The target is a bacterial addiction module toxin of the HicA family, with this sequence: MPKLPHISGREAVRALQKLGFEVARQKGSHIVMKRGSDGCVVPNHPEIKTGTLAGVLRQAGVSADEFIAAL

The starting binder is an antibody Fv: VH: EVKLVESEGGLVQPGSSMKFSCTASGFTFSEYNMAWVRQVPGKGLEWVANINVVIDDTDYLDSLKSRFIISRDNAKNILYLQMSSLKSEDTATYYCARARRGLGIDYWGQGTTLTVSS VL: DIVMTQSQKFMSTSVGDRVSVTCKASQNVLNFVAWYQQKPGQSPKALIYSASTRFSGVPDRFTGSGSGTDFTLTINNVQSEDLAYFCQQSLSTSFTFGGGTKLEIK

Co-folded model of the target and the binder:
């Protein structure tokens, strides 16, 4: 499986927006995103740990390949 | 095996309230987004409501927002649809649906029929 | 709301034929289109997601294609149980369906 990069919360949000997600709301340091019946919560940090990013993608139903292609 | 079983439907008068339940089995219910979809006789499918467990959010067809409430009981593996101020145009077969992350609906219940008639 | 239009409500065909069911979105939905089959007296069943990917267990006689606004479900080797097909956009929270296309089998 492709490895996930070390990226910022803003970079993750931008990639997810390219994949059709919209920002629904921001709650503190977390950005809530929706796409159809899917959703995820992105930590808006300067760098997201790859384990945390993997969790975000699982929430969203997005494969690592799809995500990396949208970076 | 994934199973979604809706409660029994009925015949009610306009203005009435009714609540459907959907019992889920064969998967970890609390981890999945769920939805209700209805089918008007002889017509297409219409998304009624969905509930998103990840972002703790509900969404509704705009025309139904004031009258329909989706909810869930994760301890009992039950999805609900509370319907109030029912109108004749709410006559339909209602399906419990599991939303597969990133994919749309992967499993549909057998459906339950609501008839709203005077 | 994103409107999904299936312009052909009915299509006449015969067992063994190839048919194409079309679906047009009122705005760009990327590849977030699903297709469902419904037989008489049954609930819908999932066929295609992400415009072209078959759900597990779906025969390869069903193929999906398209992106953006124009989508097609191609059904090869039509069988007597093939009846109604619906498209759906899954991009927005409104989750709109096409009006459906019913095959009339001769």

Binder residues carry H: or L: for the heavy or light chain, target residues have no prefix, and numbering runs sequentially along each chain. The site centres on the Gly36–Ser37 loop and the strands bearing Arg25, Val32, Lys34, Arg35, Asp38, Gly39 and Cys40. Helices contribute Leu19, Arg58 and Gln59. All structures and binding outcomes here are computed, not measured.

Q: Trial 1 is H:p.Gly102Lys + L:p.Phe95Tyr. Is it worth making?

A: Probably not; binding is predicted to fall. In the starting baseline, H:Gly102 in CDR-H3 hydrogen-bonds through its backbone to Asp38, and L:Phe95 in CDR-L3 rests on Gly36 and Ser37. The variant cannot be placed reliably, so its contacts offer no explanation.

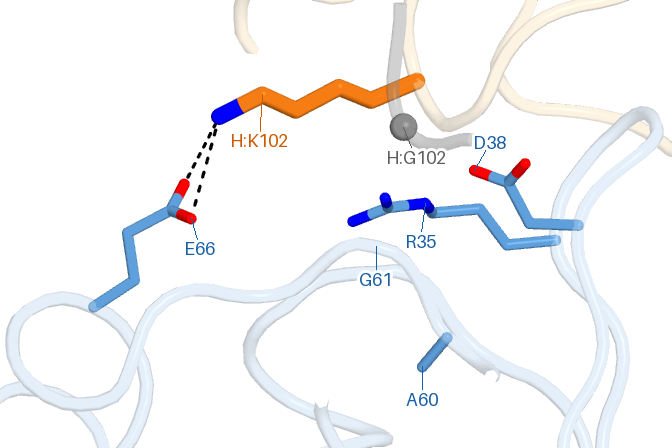
H:p.Gly102Lys, with the old residue gray, the new orange, and target residues including Arg35, Asp38 and Glu66 blue. Each close-up shows one of several predicted models, with close polar atoms joined by dashes; the discussion ignores those that don't recur across predictions.

Q: Does trial 2, L:p.Phe95Trp, hold the target more firmly than the baseline?

A: Yes, more firmly, by prediction, and the swap is kept. Phenylalanine lies against Gly36 and Ser37, while tryptophan keeps only Ser37. Its broader ring may cover that residue better, though the contacts do not establish this.

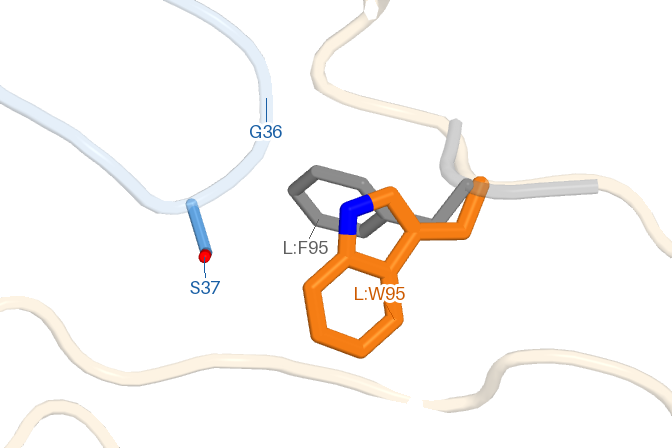
L:p.Phe95Trp beside Gly36 and Ser37.

Q: How does binding fare in trial 3, H:p.Asp59Glu?

A: It is predicted to be impaired. Either acid at this CDR-H2 position forms a salt bridge with Lys34, and L:Thr93 now touches that lysine too. With charge unchanged, glutamate's extra length may be the poorer fit.

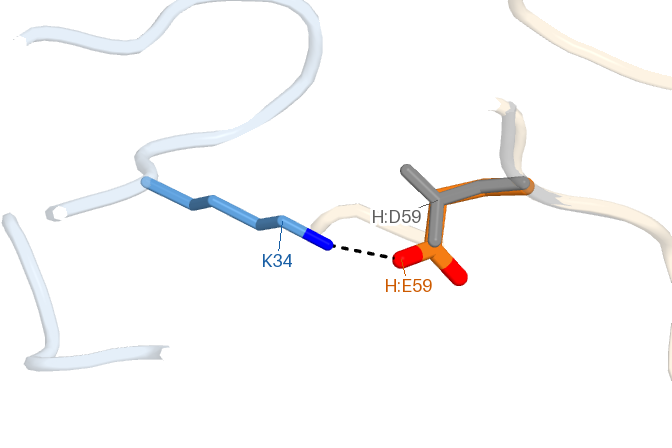
H:p.Asp59Glu with Lys34.

Q: Does trial 4, H:p.Asp57Gly + L:p.Phe32Tyr, bind more tightly than the baseline?

A: No; modelled binding is weaker. Glycine removes the salt bridges from H:Asp57 in CDR-H2 to Arg25 and Lys34. In CDR-L1, tyrosine keeps phenylalanine's contact with Arg35 and adds hydrogen bonds to it and the Leu19 backbone. The lost charge pairing may outweigh these, but neither swap is tested alone.

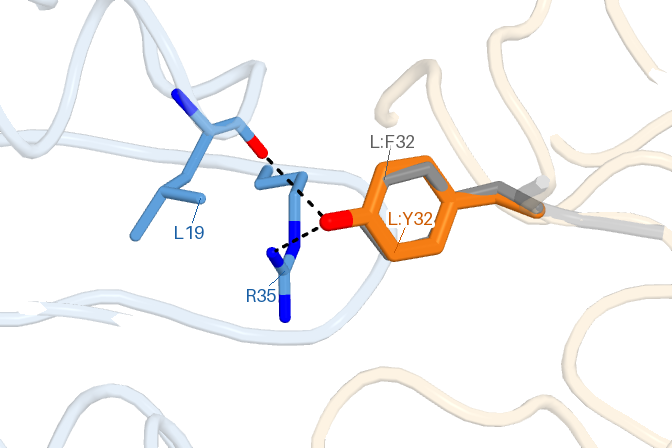
L:p.Phe32Tyr with Leu19 and Arg35.

Q: Is trial 5, H:p.Ile55Met + L:p.Leu30Tyr, worthwhile?

A: Probably not; a large drop in binding is predicted. H:Ile55 in CDR-H2 nestles against Val32, Lys34, Gly39 and Cys40, whereas L:Leu30 in CDR-L1 only grazes Leu19 and Gly20. Disturbing the branched isoleucine's fit is a plausible cause, but the variant has no trustworthy structure to check.

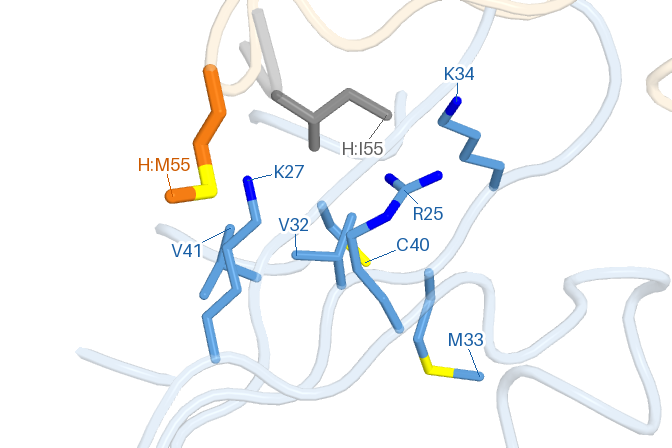
H:p.Ile55Met with target residues including Val32, Lys34 and Cys40.

Q: Is the target held more firmly in trial 6, L:p.Phe32Asn + L:p.Ser90Leu?

A: Yes, far more firmly in the prediction, and both swaps join the baseline. The ring lying on Arg35 gives way to a small amide that brushes Leu19 and Arg35. In CDR-L3, L:Leu90 skims Arg35 and Gly36 as serine does, while elsewhere L:Leu30 settles onto Leu19. The light-chain loops may seat better, though these modest changes hardly explain so large a gain.

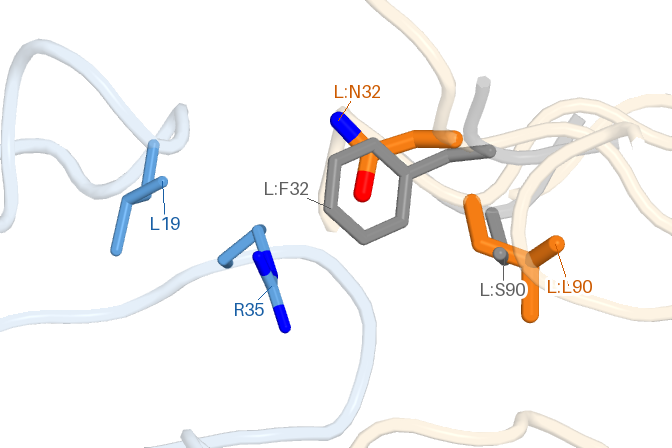
L:p.Phe32Asn + L:p.Ser90Leu with Leu19 and Arg35.

Q: What is the outcome of trial 7, H:p.Leu103Lys + L:p.Thr53Asn + L:p.Trp95Leu?

A: Improved binding is predicted, and all three are carried forward. The first two positions, in CDR-H3 and CDR-L2, make no lasting target contact before or after. L:Leu95 reaches Gly36 as well as Ser37, H:Arg101 gains contact with Gln59, and H:Asn33 loses its hydrogen bond to the Ser37 backbone. Leucine may follow the target loop more closely, but its share is unknown.

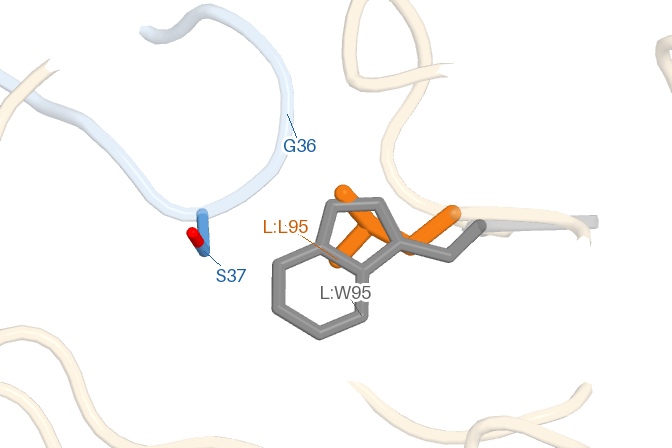
L:p.Trp95Leu beside Gly36 and Ser37.

Q: Is binding tighter in trial 8, H:p.Asn52Arg + H:p.Gly102His?

A: No; it is computed to be much weaker. H:Asn52 in CDR-H2 hydrogen-bonds to the Ser37 backbone. Arginine extends that bonding to Gly36 and Asp38 but brings positive charge close to Lys34. Histidine retains the backbone bond to Asp38 and adds bonds to Arg35 and Gly61. Repulsion or crowding may cost more than the extra bonds return.

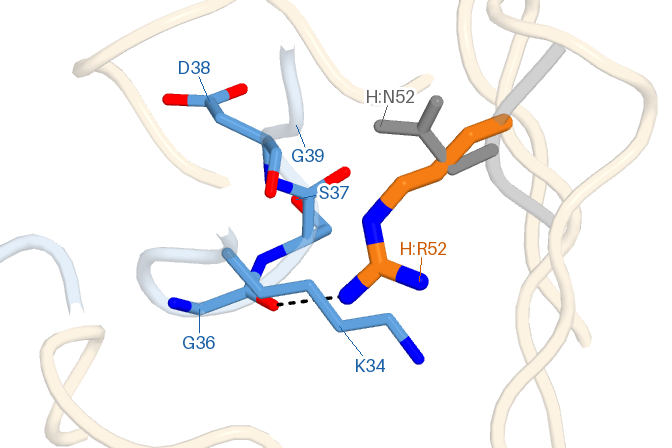
H:p.Asn52Arg with Lys34 and the stretch from Gly36 to Gly39.

Q: Trial 9 is L:p.Leu30Gln. Is it worth it?

A: Not for binding; little change is expected, and leucine stays. Glutamine keeps the Leu19 contact and adds a hydrogen bond to the Lys18 backbone, which may merely repay the cost of shedding water.

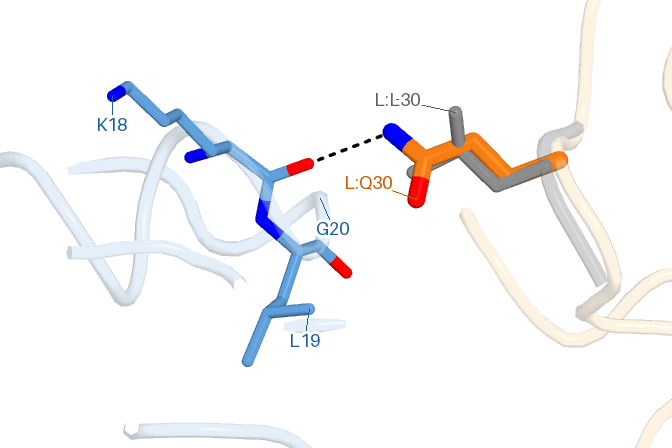
L:p.Leu30Gln with Lys18, Leu19 and Gly20.

Q: Does trial 10, H:p.Ile55Lys, give a firmer hold than the baseline?

A: No, the predicted hold is far weaker. Isoleucine's packing against Val32, Lys34, Gly39 and Cys40 disappears, along with its backbone hydrogen bond to Arg25. Lysine finds no stable partner, probably because a largely nonpolar patch bordered by positive residues suits it badly. New contacts from H:Asn33 and H:Trp47 do not compensate.

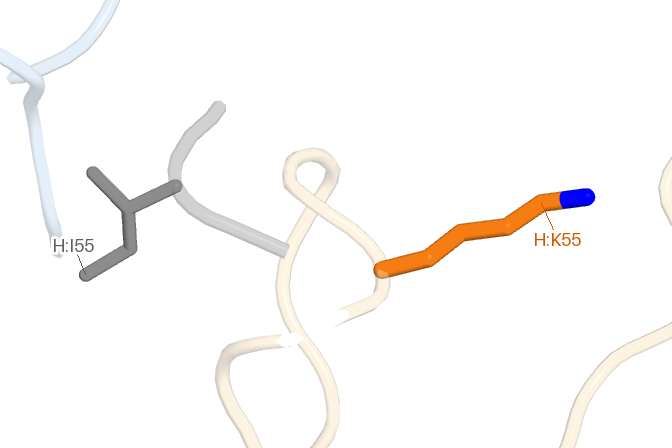
H:p.Ile55Lys, with the old binder overlaid on the new pose and no target residue near enough to draw.

Q: How does binding respond in trial 11, H:p.Asp57Gln + H:p.Gly102Asn?

A: It is predicted to be severely impaired. Neutral glutamine trades the salt bridges to Arg25 and Lys34 for a hydrogen bond to Arg25, and H:Asp59 and H:Ile55 also let go of Lys34. Asparagine keeps the Asp38 bond and adds bonds to Arg35 and Gly61. Losing the charge network is a likely cause, although replacing glycine may also hurt.

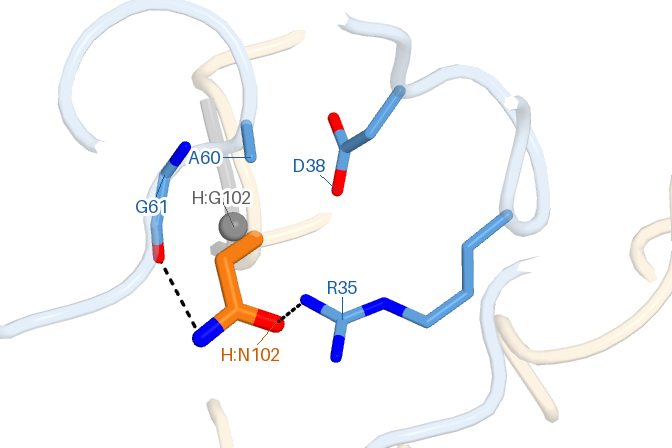
H:p.Gly102Asn with Arg35, Asp38, Ala60 and Gly61.

Q: Does trial 12, H:p.Arg101Pro + L:p.Asn32Val + L:p.Leu91Lys, bind more tightly?

A: No, predicted binding is essentially unchanged, so the baseline stands. In CDR-H3, arginine's packing on Gln59 becomes a glancing touch from proline. Valine lies against Arg35, as asparagine now does. In CDR-L3, lysine loses leucine's contacts with Gly20 and Arg35 but preserves the backbone bond to Gly36. These positions seem tolerant, unless opposing effects cancel.

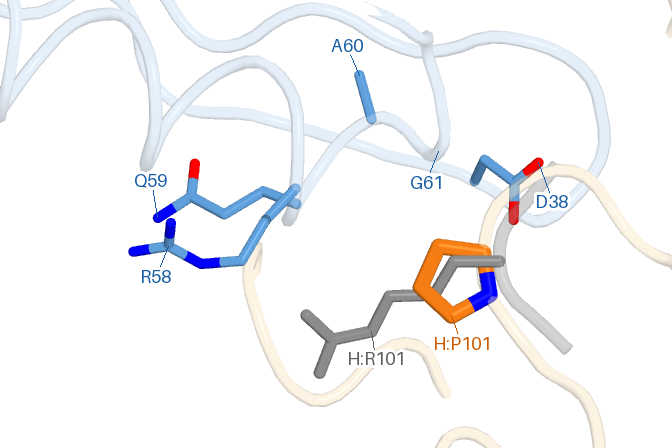
H:p.Arg101Pro with Asp38 and the stretch from Arg58 to Gly61.

Q: Would trial 13, H:p.Arg100Phe + L:p.Leu30Ser + L:p.Leu90Met, pay off?

A: Probably not; binding is expected to fall. Either residue at H:100 in CDR-H3 only grazes Asp38, and methionine, like leucine, stays at the fringe of the target loop. Serine gives up the Leu19 contact, a possible but unisolated cause.

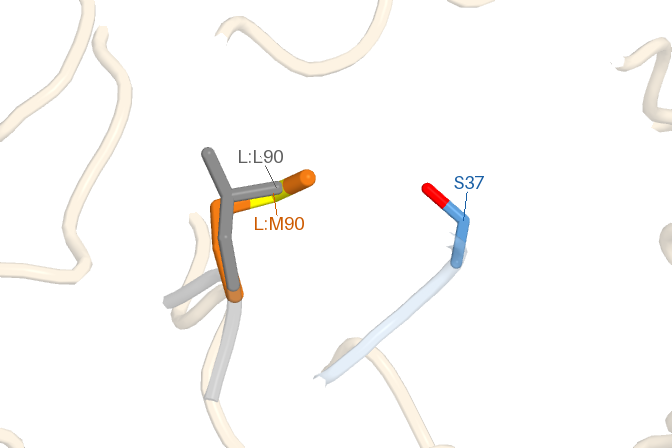
L:p.Leu90Met with Ser37.

Q: Does trial 14, H:p.Ala99Gly + L:p.Ser94Pro, leave the target more firmly bound?

A: No, about as firmly in the prediction, and neither swap is kept. These CDR-H3 and CDR-L3 positions have no consistent target contact in either form. Elsewhere, H:Asn33 regains Ser37 and L:Thr93 meets Gly36, while H:Arg101 leaves Gln59.

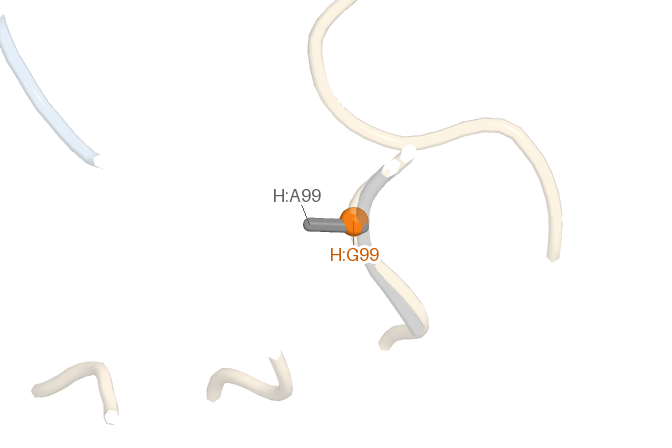
H:p.Ala99Gly, with no target residue near enough to draw.

Q: What happens to binding in trial 15, H:p.Asn52Ser + H:p.Arg101Asn + L:p.Leu30Tyr?

A: It is predicted to be greatly impaired. Serine preserves the bond to the Ser37 backbone, and H:Asn101 keeps Gln59 while bonding to the Arg58 backbone. Tyrosine lies on Gly20 instead of Leu19. That shift may matter, but the contacts leave the size of the loss unexplained.

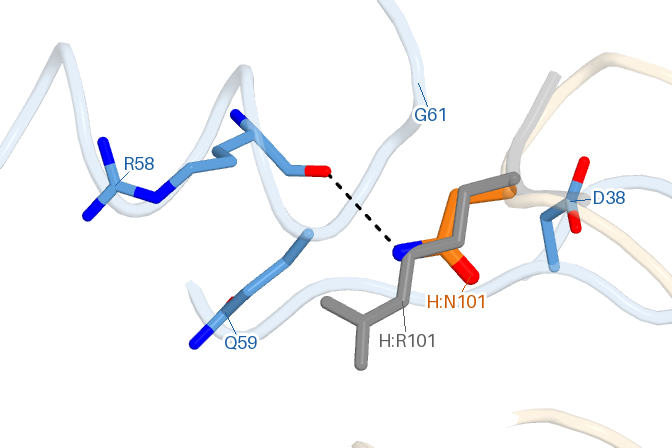
H:p.Arg101Asn with Asp38, Arg58, Gln59 and Gly61.

Q: Does trial 16, L:p.Thr93His, bind more tightly than the baseline?

A: No, computed binding is about the same, and threonine stays. It brushes Lys34 and Gly36, and histidine brushes only Gly36, suggesting that this CDR-L3 side chain contributes little.

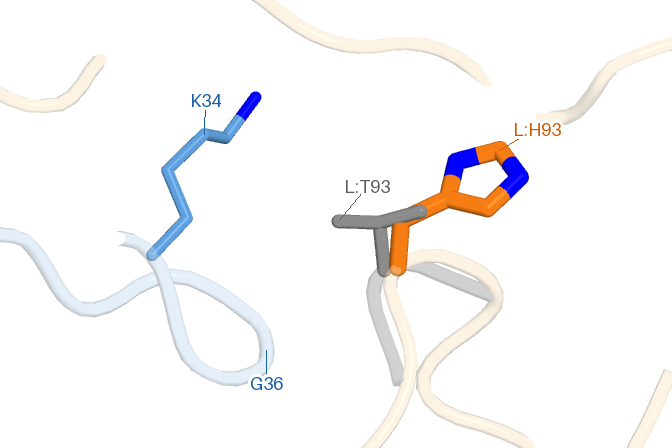
L:p.Thr93His with Lys34 and Gly36.

The best design comes from trial 7 and is predicted to bind far better than the start, with a confidently modelled interface. It carries H:p.Leu103Lys + L:p.Phe32Asn + L:p.Thr53Asn + L:p.Ser90Leu + L:p.Phe95Leu.

Its sequence is: VH: EVKLVESEGGLVQPGSSMKFSCTASGFTFSEYNMAWVRQVPGKGLEWVANINVVIDDTDYLDSLKSRFIISRDNAKNILYLQMSSLKSEDTATYYCARARRGKGIDYWGQGTTLTVSS VL: DIVMTQSQKFMSTSVGDRVSVTCKASQNVLNNVAWYQQKPGQSPKALIYSASNRFSGVPDRFTGSGSGTDFTLTINNVQSEDLAYFCQQLLSTSLTFGGGTKLEIK

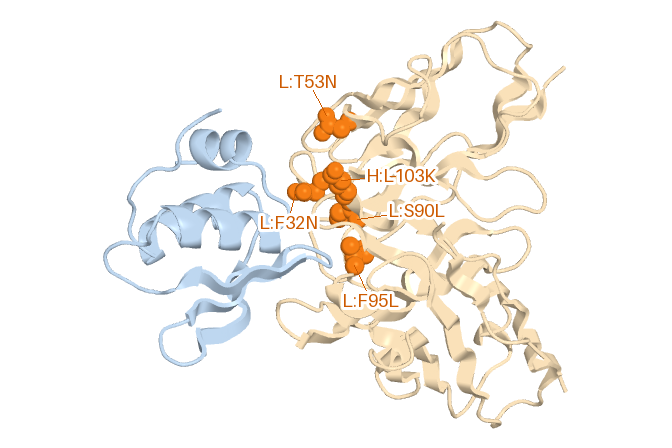
The final complex, with the target pale blue, the binder pale orange and the changed side chains as orange spheres.

Against this target, the predictions favor a branched, nonpolar H:Ile55 on the Val32–Cys40 patch, with short acids at H:57 and H:59 pairing with Lys34 and, for H:57, Arg25. They favor a compact H:Asn52 bonding to the Ser37 backbone and H:Gly102 beside Asp38, although these are only ever changed alongside other positions. In the light chain, the favored combination has asparagine at L:32, leucines at L:90, L:91 and L:95 around the target loop, and leucine or glutamine at L:30 to reach Leu19. The predictions argue against placing positive charge near Lys34, neutralising H:Asp57, lengthening H:Asp59, or assuming that extra hydrogen bonds mean a better binder.